The target is a bacterial restriction endonuclease.

Target sequence: MKPLLQVRSINTDSLLDKIIEAIESVECKSYFSDHIGKSQSDQKEIVSRFQKAVCFSLANKITTAKWQLEYLPSTNARDSIDIFGQTESSVIAIELDKHRADQVAKKFVSRVAILPNTKVYFVSLCYPGTANMSKPETVKYFGYCSNLAQRMGNDYAGFSIE

Starting binder sequence: NKMFLKLKGFLESFVLDRYLKNRGNGDDDDVSNEFKKQSKLLKKYIKAVKESVDSKNLSEKEKDKAFKKALKEAKKQIKKFAQ

Predicted complex (target, then binder):
């Protein structure tokens, strides 16, 4: 069980490559082999531990970035960015979701709209949900997010954990 | 081994939590260098523990017990440093 890159923006970009490498290296089976059968509180704790594992990998691979968890972009934001990185010239936003295309699209739009006026690397990282959640639909929306990111001069990657 | 992965995750989370706590509280270069140093030492420690347990030709149940003991000891050491 590992993060599989489903979609990426088409630019050749060394920071995007490092982000992808760091995420692809994260061990997943200790988190997601049997999590669906657990209580909602237990599932939240599992996802919280996985979030830290992803951040640890990113911080090790991209040492020139400042990393935060649960970043609030300011103003009236109630929603935080799960993993947030800052370099001298860019920001990196990683959002963890189940395979829910509506949440993927909503978070992409709402987060990119309020992030600092600088280059954005946005990542959707989807972990297994219930059987009625559509991976193909979610991957389709990764494609939409990637297209929009490219039009804005940004970069995107969409992952599924399988 | 599931218990080994719990030990690894616990130690990585501890190193990350210290980094996140200290980020923005002072010299960011010092914080980053300390994180790199602790991450390197952590990787060496995790590798050594895994090799030590694997070298003993133990059953999976015995490996779980050994890694659980290591996790319990790691928690004790971290609790001492939090005082």
């Amino acid at each position: 069980m590992k993060p599989l890159l489903q979609v990426r923006s088409i630019n050749t970009d060394s920071l995007l490559d490092k982000i992808i490498e760091a995420i692809e290296s994260v061990e997943c089976k200790s988190y997601f082999s049997d999590h669906i059968g657990k209580s909602q509180s237990d599932q939240k704790e599992i996802v919280s531990r996985f979030q830290k594992a992803v951040c640890f990998s990113l911080a090790n691979k991209i040492t020139t970035a400042k990393w935060q968890l649960e970043y609030l972009p300011s103003t009236n934001a109630r929603d935080s960015i799960d993993i947030f990185g800052q370099t001298e010239s860019s920001v990196i936003a990683i959002e963890l979701d189940k395979h829910r295309a509506d949440q993927v699209a909503k978070k992409f739009v709402s987060r990119v709209a309020i992030l600092p006026n600088t280059k954005v690397y946005f990542v959707s990282l989807c972990y297994p949900g219930t059987a009625n959640m559509s991976k193909p639909e979610t991957v389709k929306y990764f494609g939409y997010c990637s297209n929009l990111a490219q039009r804005m001069g940004n970069d995107y990657a969409g992952f599924s954990i399988e | 081994n599931k218990m080994f992965l719990k030990l690894k995750g616990f130690l990585e989370s501890f190193v990350l939590d210290r980094y996140l706590k200290n980020r923005g509280n002072g010299d960011d270069d010092d914080v980053s260098n300390e994180f790199k140093k602790q991450s390197k030492l952590l990787k060496k420690y995790i590798k050594a523990v895994k090799e030590s347990v694997d070298s003993k030709n133990l059953s999976e149940k015995e490996k779980d017990k050994a890694f659980k003991k290591a996790l319990k000891e790691a928690k004790k050491q971290i609790k001492k440093f939090a005082q």

All structures and binding effects described here are predicted by computation; none has been measured.

Round 1. What does p.Asn33Lys do for the starting binder?

Prediction: It scores level with the starting design, which remains the parent sequence. Position 33, in the binder's second helix, makes no lasting contact with the target as either asparagine or lysine. Binder Arg23 picks up a hydrogen bond to the backbone of target Trp67, without apparent benefit.

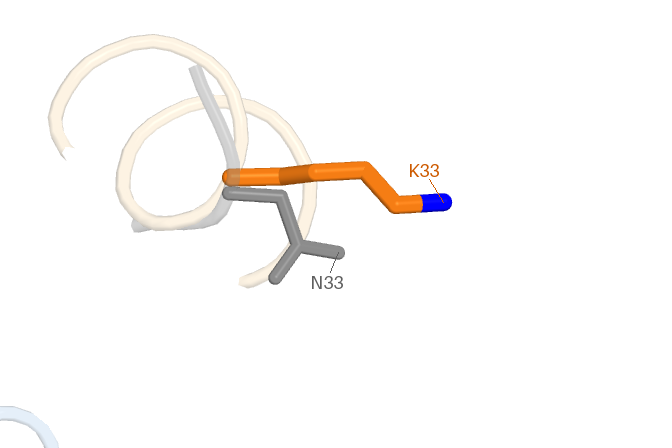
The p.Asn33Lys site, with the old side chain gray and the new one orange; target residues, blue in close-ups, are too distant to appear here. These views use one predicted model apiece and draw its polar contacts as dashes; the text follows the consensus of the predictions, so the two can differ.

Round 2. How does p.Tyr19Lys/p.Leu20Phe fare in the first helix?

Prediction: The pair scores far below the parent sequence. Binder Tyr19 originally rests against target Trp67 and hydrogen-bonds to its backbone, while binder Leu20 meets target Leu69. The mutant cannot be placed reliably on the target. Losing the tyrosine ring or crowding position 20 could each be responsible.

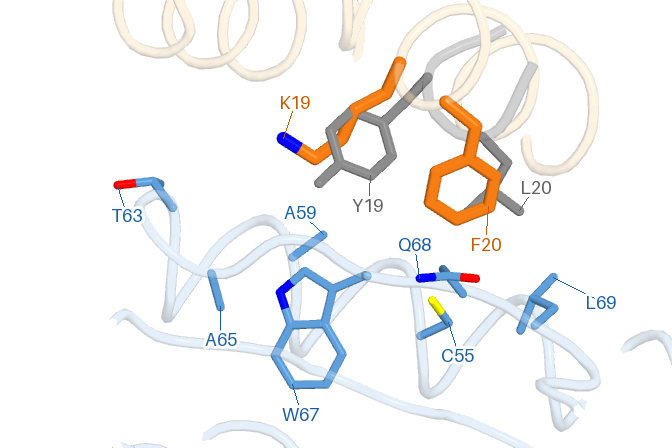
The p.Tyr19Lys/p.Leu20Phe mutations beside target Trp67, Gln68 and Leu69.

Round 3. What follows from p.Leu5Ile/p.Asp17Gln?

Prediction: This variant lands far below the parent sequence. In the parent's first helix, Leu5 touches target Glu27 and Ser30, and Asp17 forms a salt bridge with target Lys52. No dependable binding arrangement emerges afterward. Neutral glutamine cannot preserve the charge pairing, a plausible cost, although isoleucine's different branching may also matter.

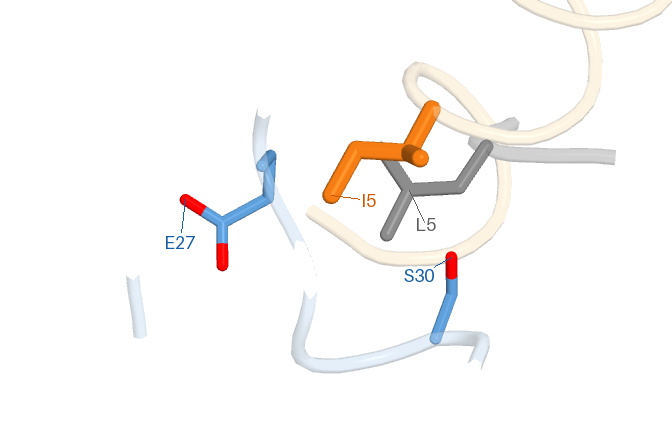
The p.Leu5Ile mutation with target Glu27 and Ser30.

Round 4. What happens when p.Leu16Val shortens a first-helix side chain?

Prediction: It scores above the parent sequence and is carried forward. Valine keeps leucine's contacts with target Lys52, Cys55 and Phe56. Binder Asp17 now also presses against target Lys52, binder Ser39 meets target Phe56, and binder Lys2 forms a salt bridge with target Asp34. The smaller hydrophobic group may let the surrounding surfaces settle closer together.

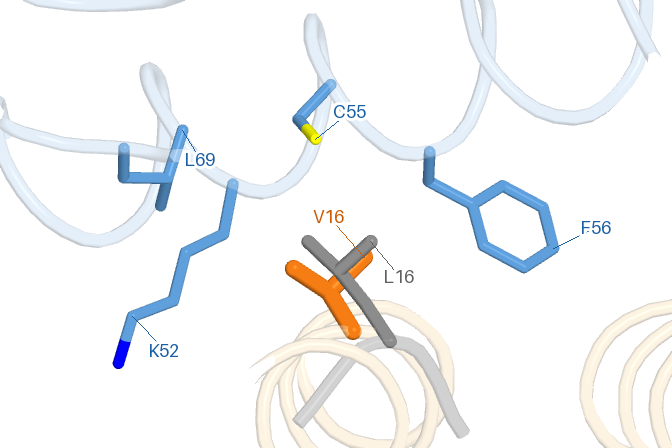
The p.Leu16Val mutation among target Lys52, Cys55, Phe56 and Leu69.

Round 5. How do the aromatic exchanges p.Tyr19Trp/p.Phe35Tyr perform?

Prediction: Together they fall far below the parent sequence. Before mutation, binder Tyr19 engages target Trp67, and Phe35 in the binder's second helix lies against target Phe56, Ala59 and Asn60. The mutant's placement is uncertain. Both replacements are larger and alter the available hydrogen-bonding groups, so aromatic character alone seems insufficient at one or both sites.

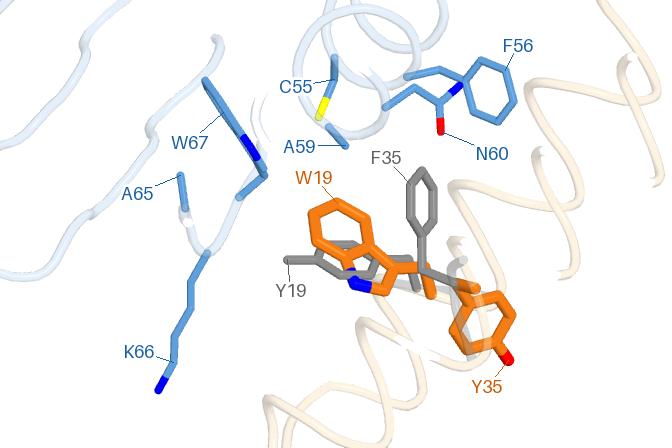
The p.Tyr19Trp/p.Phe35Tyr mutations near target Phe56, Ala59, Asn60 and Trp67.

Round 6. What is the effect of p.Ser39Lys in the second helix?

Prediction: Lysine puts the design far below the parent sequence. Binder Ser39 fits against target Phe56 and hydrogen-bonds to target Asn60, whereas the mutant yields no trustworthy model of the complex. A long, charged side chain probably suits this spot less well than a compact one bearing a hydroxyl.

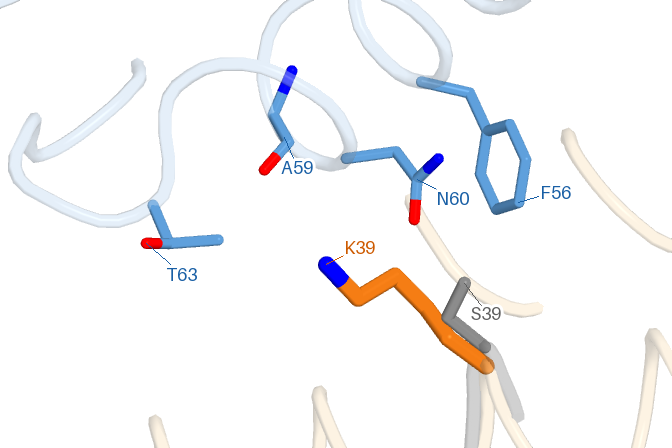
The p.Ser39Lys mutation with target Phe56, Ala59, Asn60 and Thr63.

Round 7. Where does p.Val16Ile/p.Asp28Lys leave the design?

Prediction: It ends up far below the parent sequence. Binder Ile16 still touches target Lys52, Cys55 and Phe56. In the second helix, however, Asp28 had nestled against target Lys66 in a salt bridge, and Lys28 finds no stable partner. The bridge from binder Lys2 to target Asp34 also disappears. Charge reversal is the likelier cause, though the mutations are not separated.

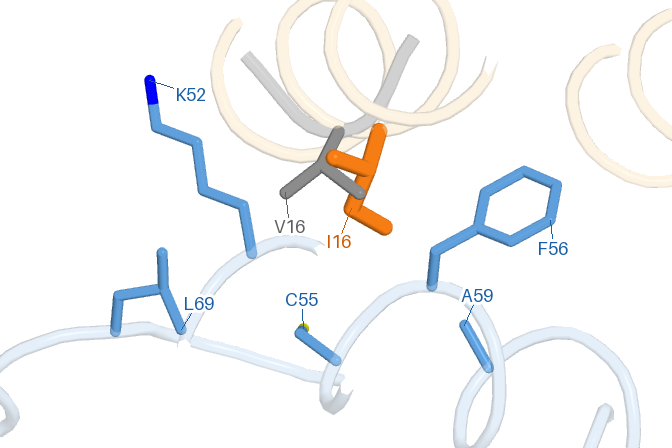
The p.Val16Ile mutation beside target Lys52, Cys55 and Phe56.

Round 8. What comes of adding rings with p.Val15Phe/p.Leu42Phe?

Prediction: The result is far below the parent sequence. Binder Val15 and Leu42, one from each helix, both contact target Phe56. With phenylalanines there, the binder has no convincing position on the target. Aromatic rings can stack favorably, but these may overfill the space around the target's ring.

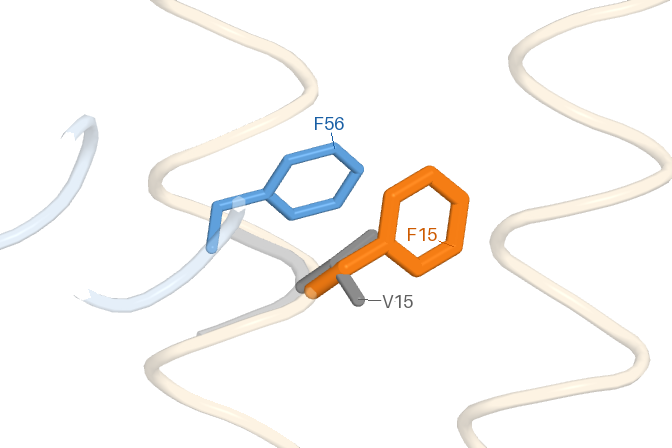
The p.Val15Phe mutation next to target Phe56.

Round 9. How does p.Leu20Met/p.Asn33Lys compare?

Prediction: This pair scores above the parent sequence, and both mutations are kept. Binder Leu20 touches target Gln68 and Leu69; methionine retains both and also reaches target Trp67. Binder position 33 still has no regular partner. Since p.Asn33Lys alone was neutral earlier, the longer, more flexible methionine is the more probable contributor.

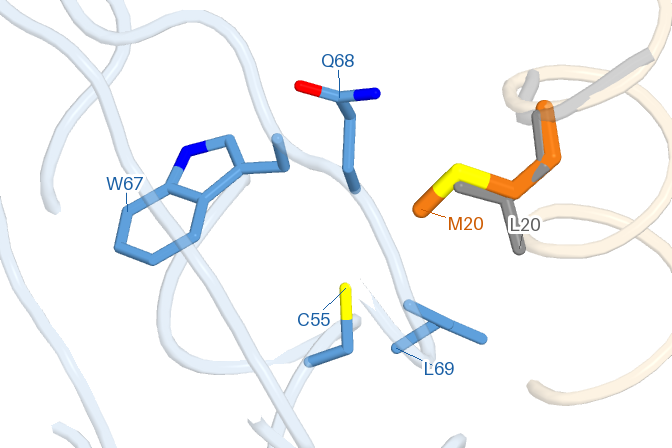
The p.Leu20Met mutation with target Cys55, Trp67, Gln68 and Leu69.

Round 10. What does p.Ser13Asp/p.Met20Leu do in the first helix?

Prediction: The design drops far below the parent sequence. Binder Ser13 had lain against target Lys52, and binder Met20 along target Trp67, Gln68 and Leu69. The new complex is too uncertain to interpret. Leucine served at position 20 in earlier designs, so suspicion falls on aspartate, even though a nearby target lysine might seem to invite an acid.

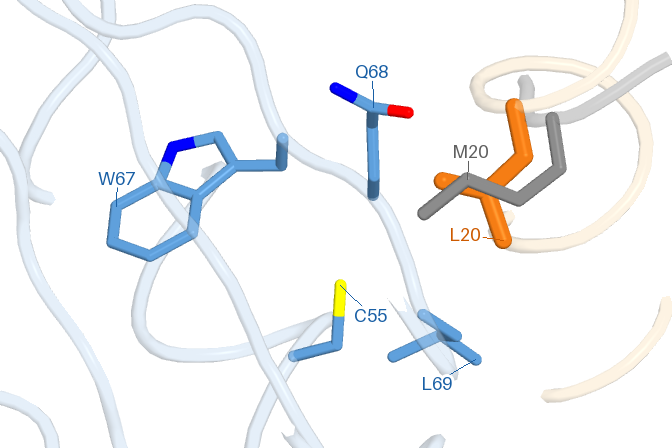
The p.Met20Leu mutation near target Cys55, Trp67, Gln68 and Leu69.

Round 11. And what of p.Met20Leu/p.Arg23Gln?

Prediction: It roughly ties with the parent sequence, which is retained. Binder Leu20 gives up the contact with target Trp67. Gln23, in the binder's first helix, preserves arginine's contact with target Lys66 and its hydrogen bond to the Trp67 backbone, without placing two positive charges together. Binder Asp28 loses its close fit against Lys66. Relief of repulsion may offset the lost contacts, or methionine's advantage may depend on context.

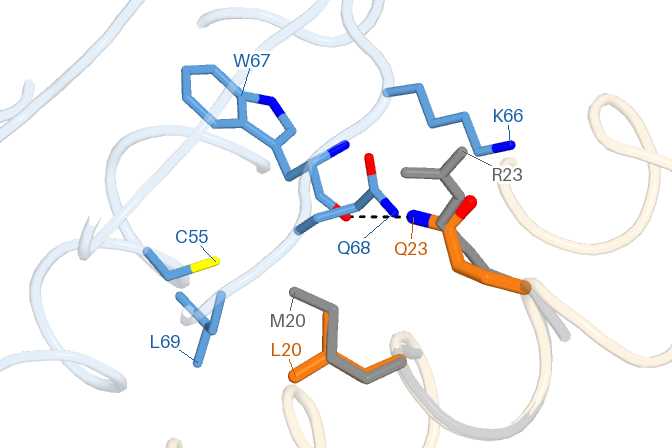
The p.Met20Leu/p.Arg23Gln mutations along target Lys66, Trp67, Gln68 and Leu69.

Round 12. How does the binder respond to p.Lys2Thr/p.Arg23Tyr?

Prediction: It scores below the parent sequence. Binder position 2 only grazes the target, at Ser33 before mutation and at Lys29 and Ser30 afterward. Binder Tyr23 still meets target Lys66 but lacks the hydrogen bond to the target's Trp67 backbone, and binder Asp28 again fits less closely against Lys66. Glutamine kept that bond, so its loss may matter here, although Thr2 could contribute.

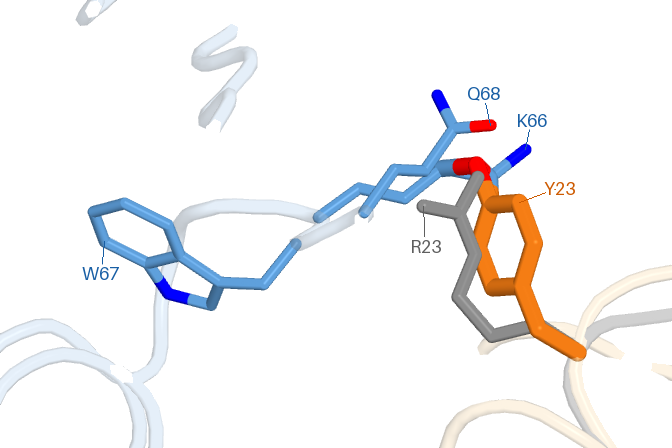
The p.Arg23Tyr mutation beside target Lys66, Trp67 and Gln68.

Round 13. What results from p.Leu42Met/p.Ile46Leu in the second helix?

Prediction: The variant comes out above the parent sequence and replaces it. Binder Met42 contacts target Phe56 as leucine did, and binder position 46 has no persistent target contact in either form. The contacts do not explain the gain, and neither mutation can be credited alone.

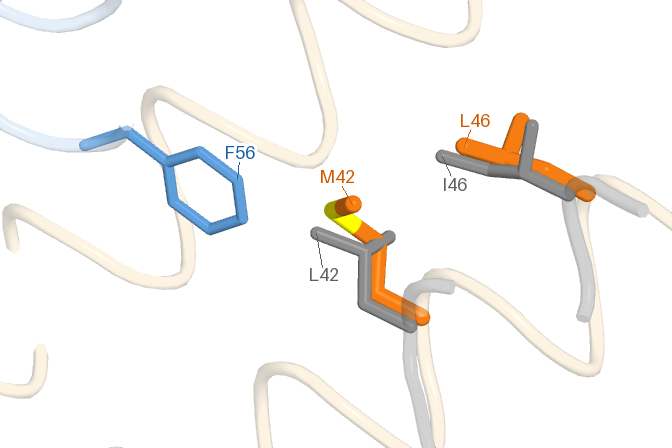
The p.Leu42Met/p.Ile46Leu mutations with target Phe56.

Round 14. What difference does p.Val15Ile make?

Prediction: The design scores on a par with the parent sequence, so valine stays. Both side chains reach from the first helix to target Phe56. There appears to be room for one extra carbon, but no reward for it.

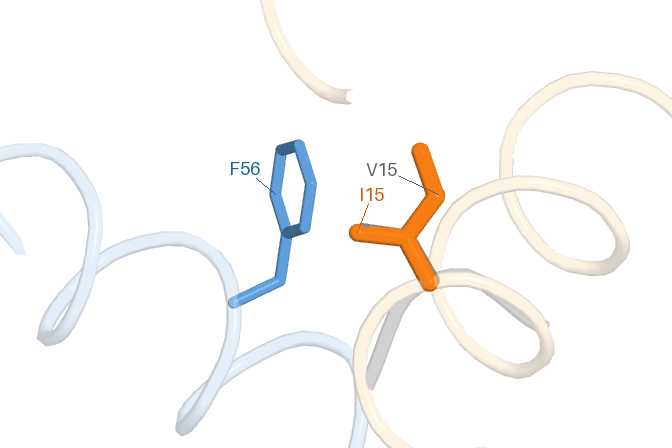
The p.Val15Ile mutation beside target Phe56.

Round 15. How does the same exchange fare at p.Val53Ile?

Prediction: It is about even with the parent sequence and is not adopted. This second-helix position does not consistently touch the target with either residue, which probably explains why a conservative change matters little.

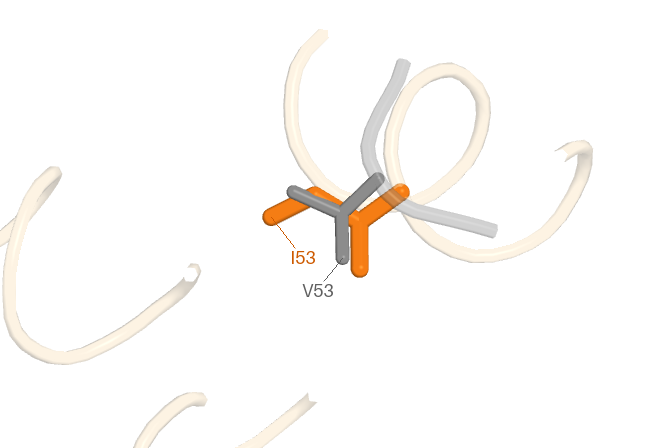
The p.Val53Ile site, with no target residue near enough to be drawn.

Round 16. What happens with p.Met42Ala/p.Lys43Arg?

Prediction: The pair scores much like the parent sequence, which stays in place. Binder Met42 and Lys43 both lean on target Phe56, and neither replacement does, but Arg43 maintains lysine's hydrogen bond to target Asn60. These particular contacts with the ring seem dispensable, unless arginine compensates in some other way.

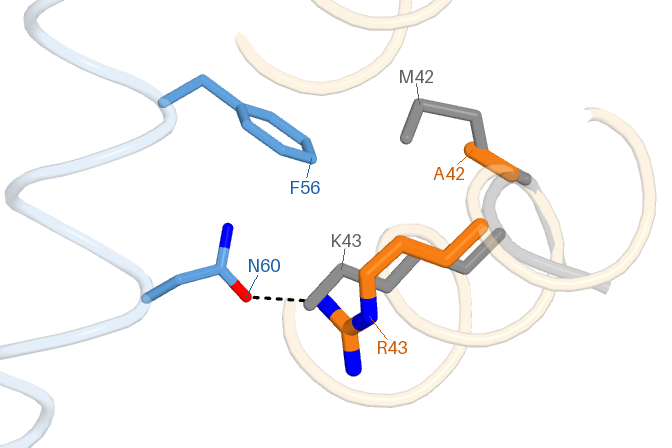
The p.Met42Ala/p.Lys43Arg mutations near target Phe56 and Asn60.

Round 17. Where does p.Leu5Glu/p.Tyr19Phe stand?

Prediction: It sits far below the parent sequence. Binder Leu5 had contacted target Glu27, whereas Glu5 merely brushes target Ser30, perhaps because the two acids repel. Binder Phe19 lacks tyrosine's hydroxyl, loses the hydrogen bond to the target's Trp67 backbone, and only skims target Ala59 and Trp67. Either mutation, or both, could account for the fall.

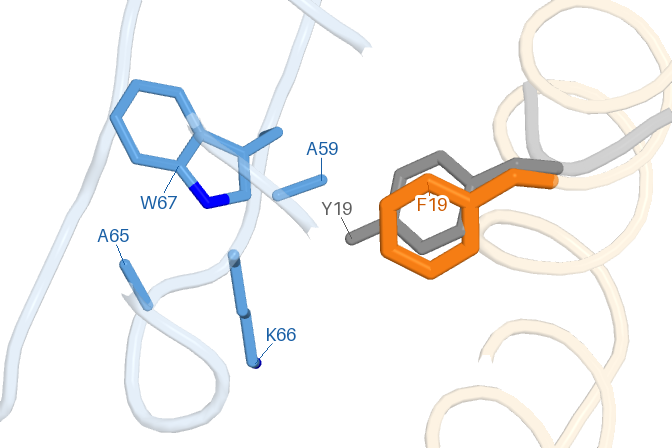
The p.Tyr19Phe mutation with target Ala59, Ala65, Lys66 and Trp67.

Round 18. What does p.Ser39Arg bring?

Prediction: Arginine scores far below the parent sequence. Like serine, it touches target Phe56 and hydrogen-bonds to target Asn60, and it also lies against that asparagine. Binder Arg23 gains contact with target Gln68, but binder Lys43 loses its bond to Asn60. Taken with the lysine result, this suggests that bulk or positive charge is unwelcome at binder position 39, even when contacts are added.

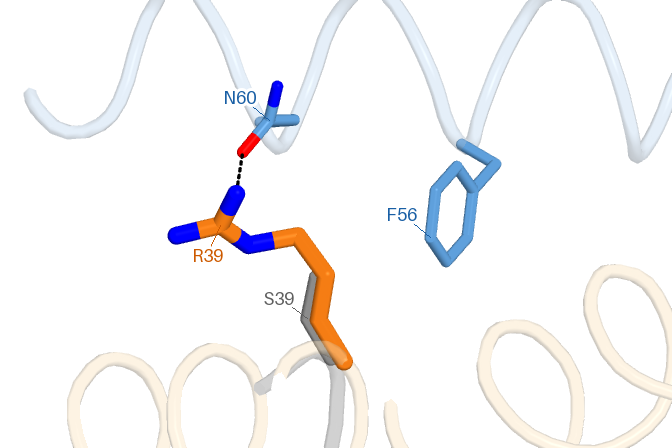
The p.Ser39Arg mutation beside target Phe56 and Asn60.

The best design overall comes from round 13 and carries p.Leu16Val/p.Leu20Met/p.Asn33Lys/p.Leu42Met/p.Ile46Leu. In predicted binding it scores far above the starting design, and its interface is modelled with confidence.

Final binder sequence: NKMFLKLKGFLESFVVDRYMKNRGNGDDDDVSKEFKKQSKLMKKYLKAVKESVDSKNLSEKEKDKAFKKALKEAKKQIKKFAQ

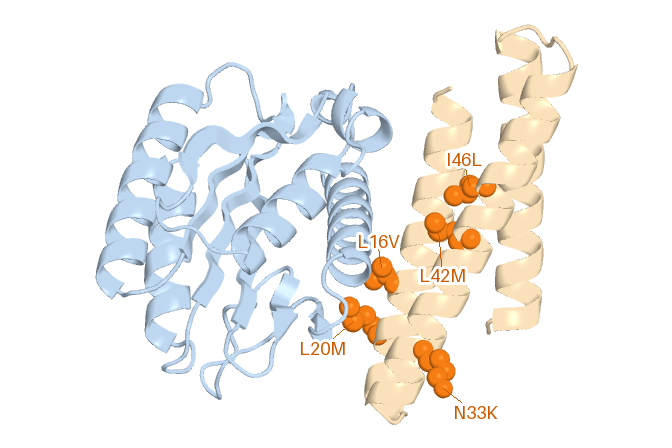
The whole final complex, with the target pale blue, the binder pale orange and the side chains that differ from the start as orange spheres.

Against this target, the predictions favor a binder that surrounds the target's helical Phe56 with hydrophobic side chains of the appropriate size. That means valine at binder position 16, valine or isoleucine at 15, and the retained Phe35, with position 42 apparently more forgiving. A small serine at binder position 39 is preferred, sharing target Asn60 with a hydrogen-bond donor, lysine or arginine, at 43.

Along the target strand from Lys66 to Leu69, the favored binder offers Tyr19, methionine or perhaps leucine at 20, and arginine or glutamine at 23, with positions 19 and 23 both bonding to the target's Trp67 backbone. Binder Asp17 and Asp28 pair with target Lys52 and Lys66, respectively, while binder Leu5 rests against target Glu27.

The clearest thing to avoid is a long, basic residue at binder position 39. Evidence from paired mutations, which is less specific, also argues against replacing binder Tyr19, removing either salt-bridging aspartate, adding rings at 15 and 42, or introducing acids at 5 or 13.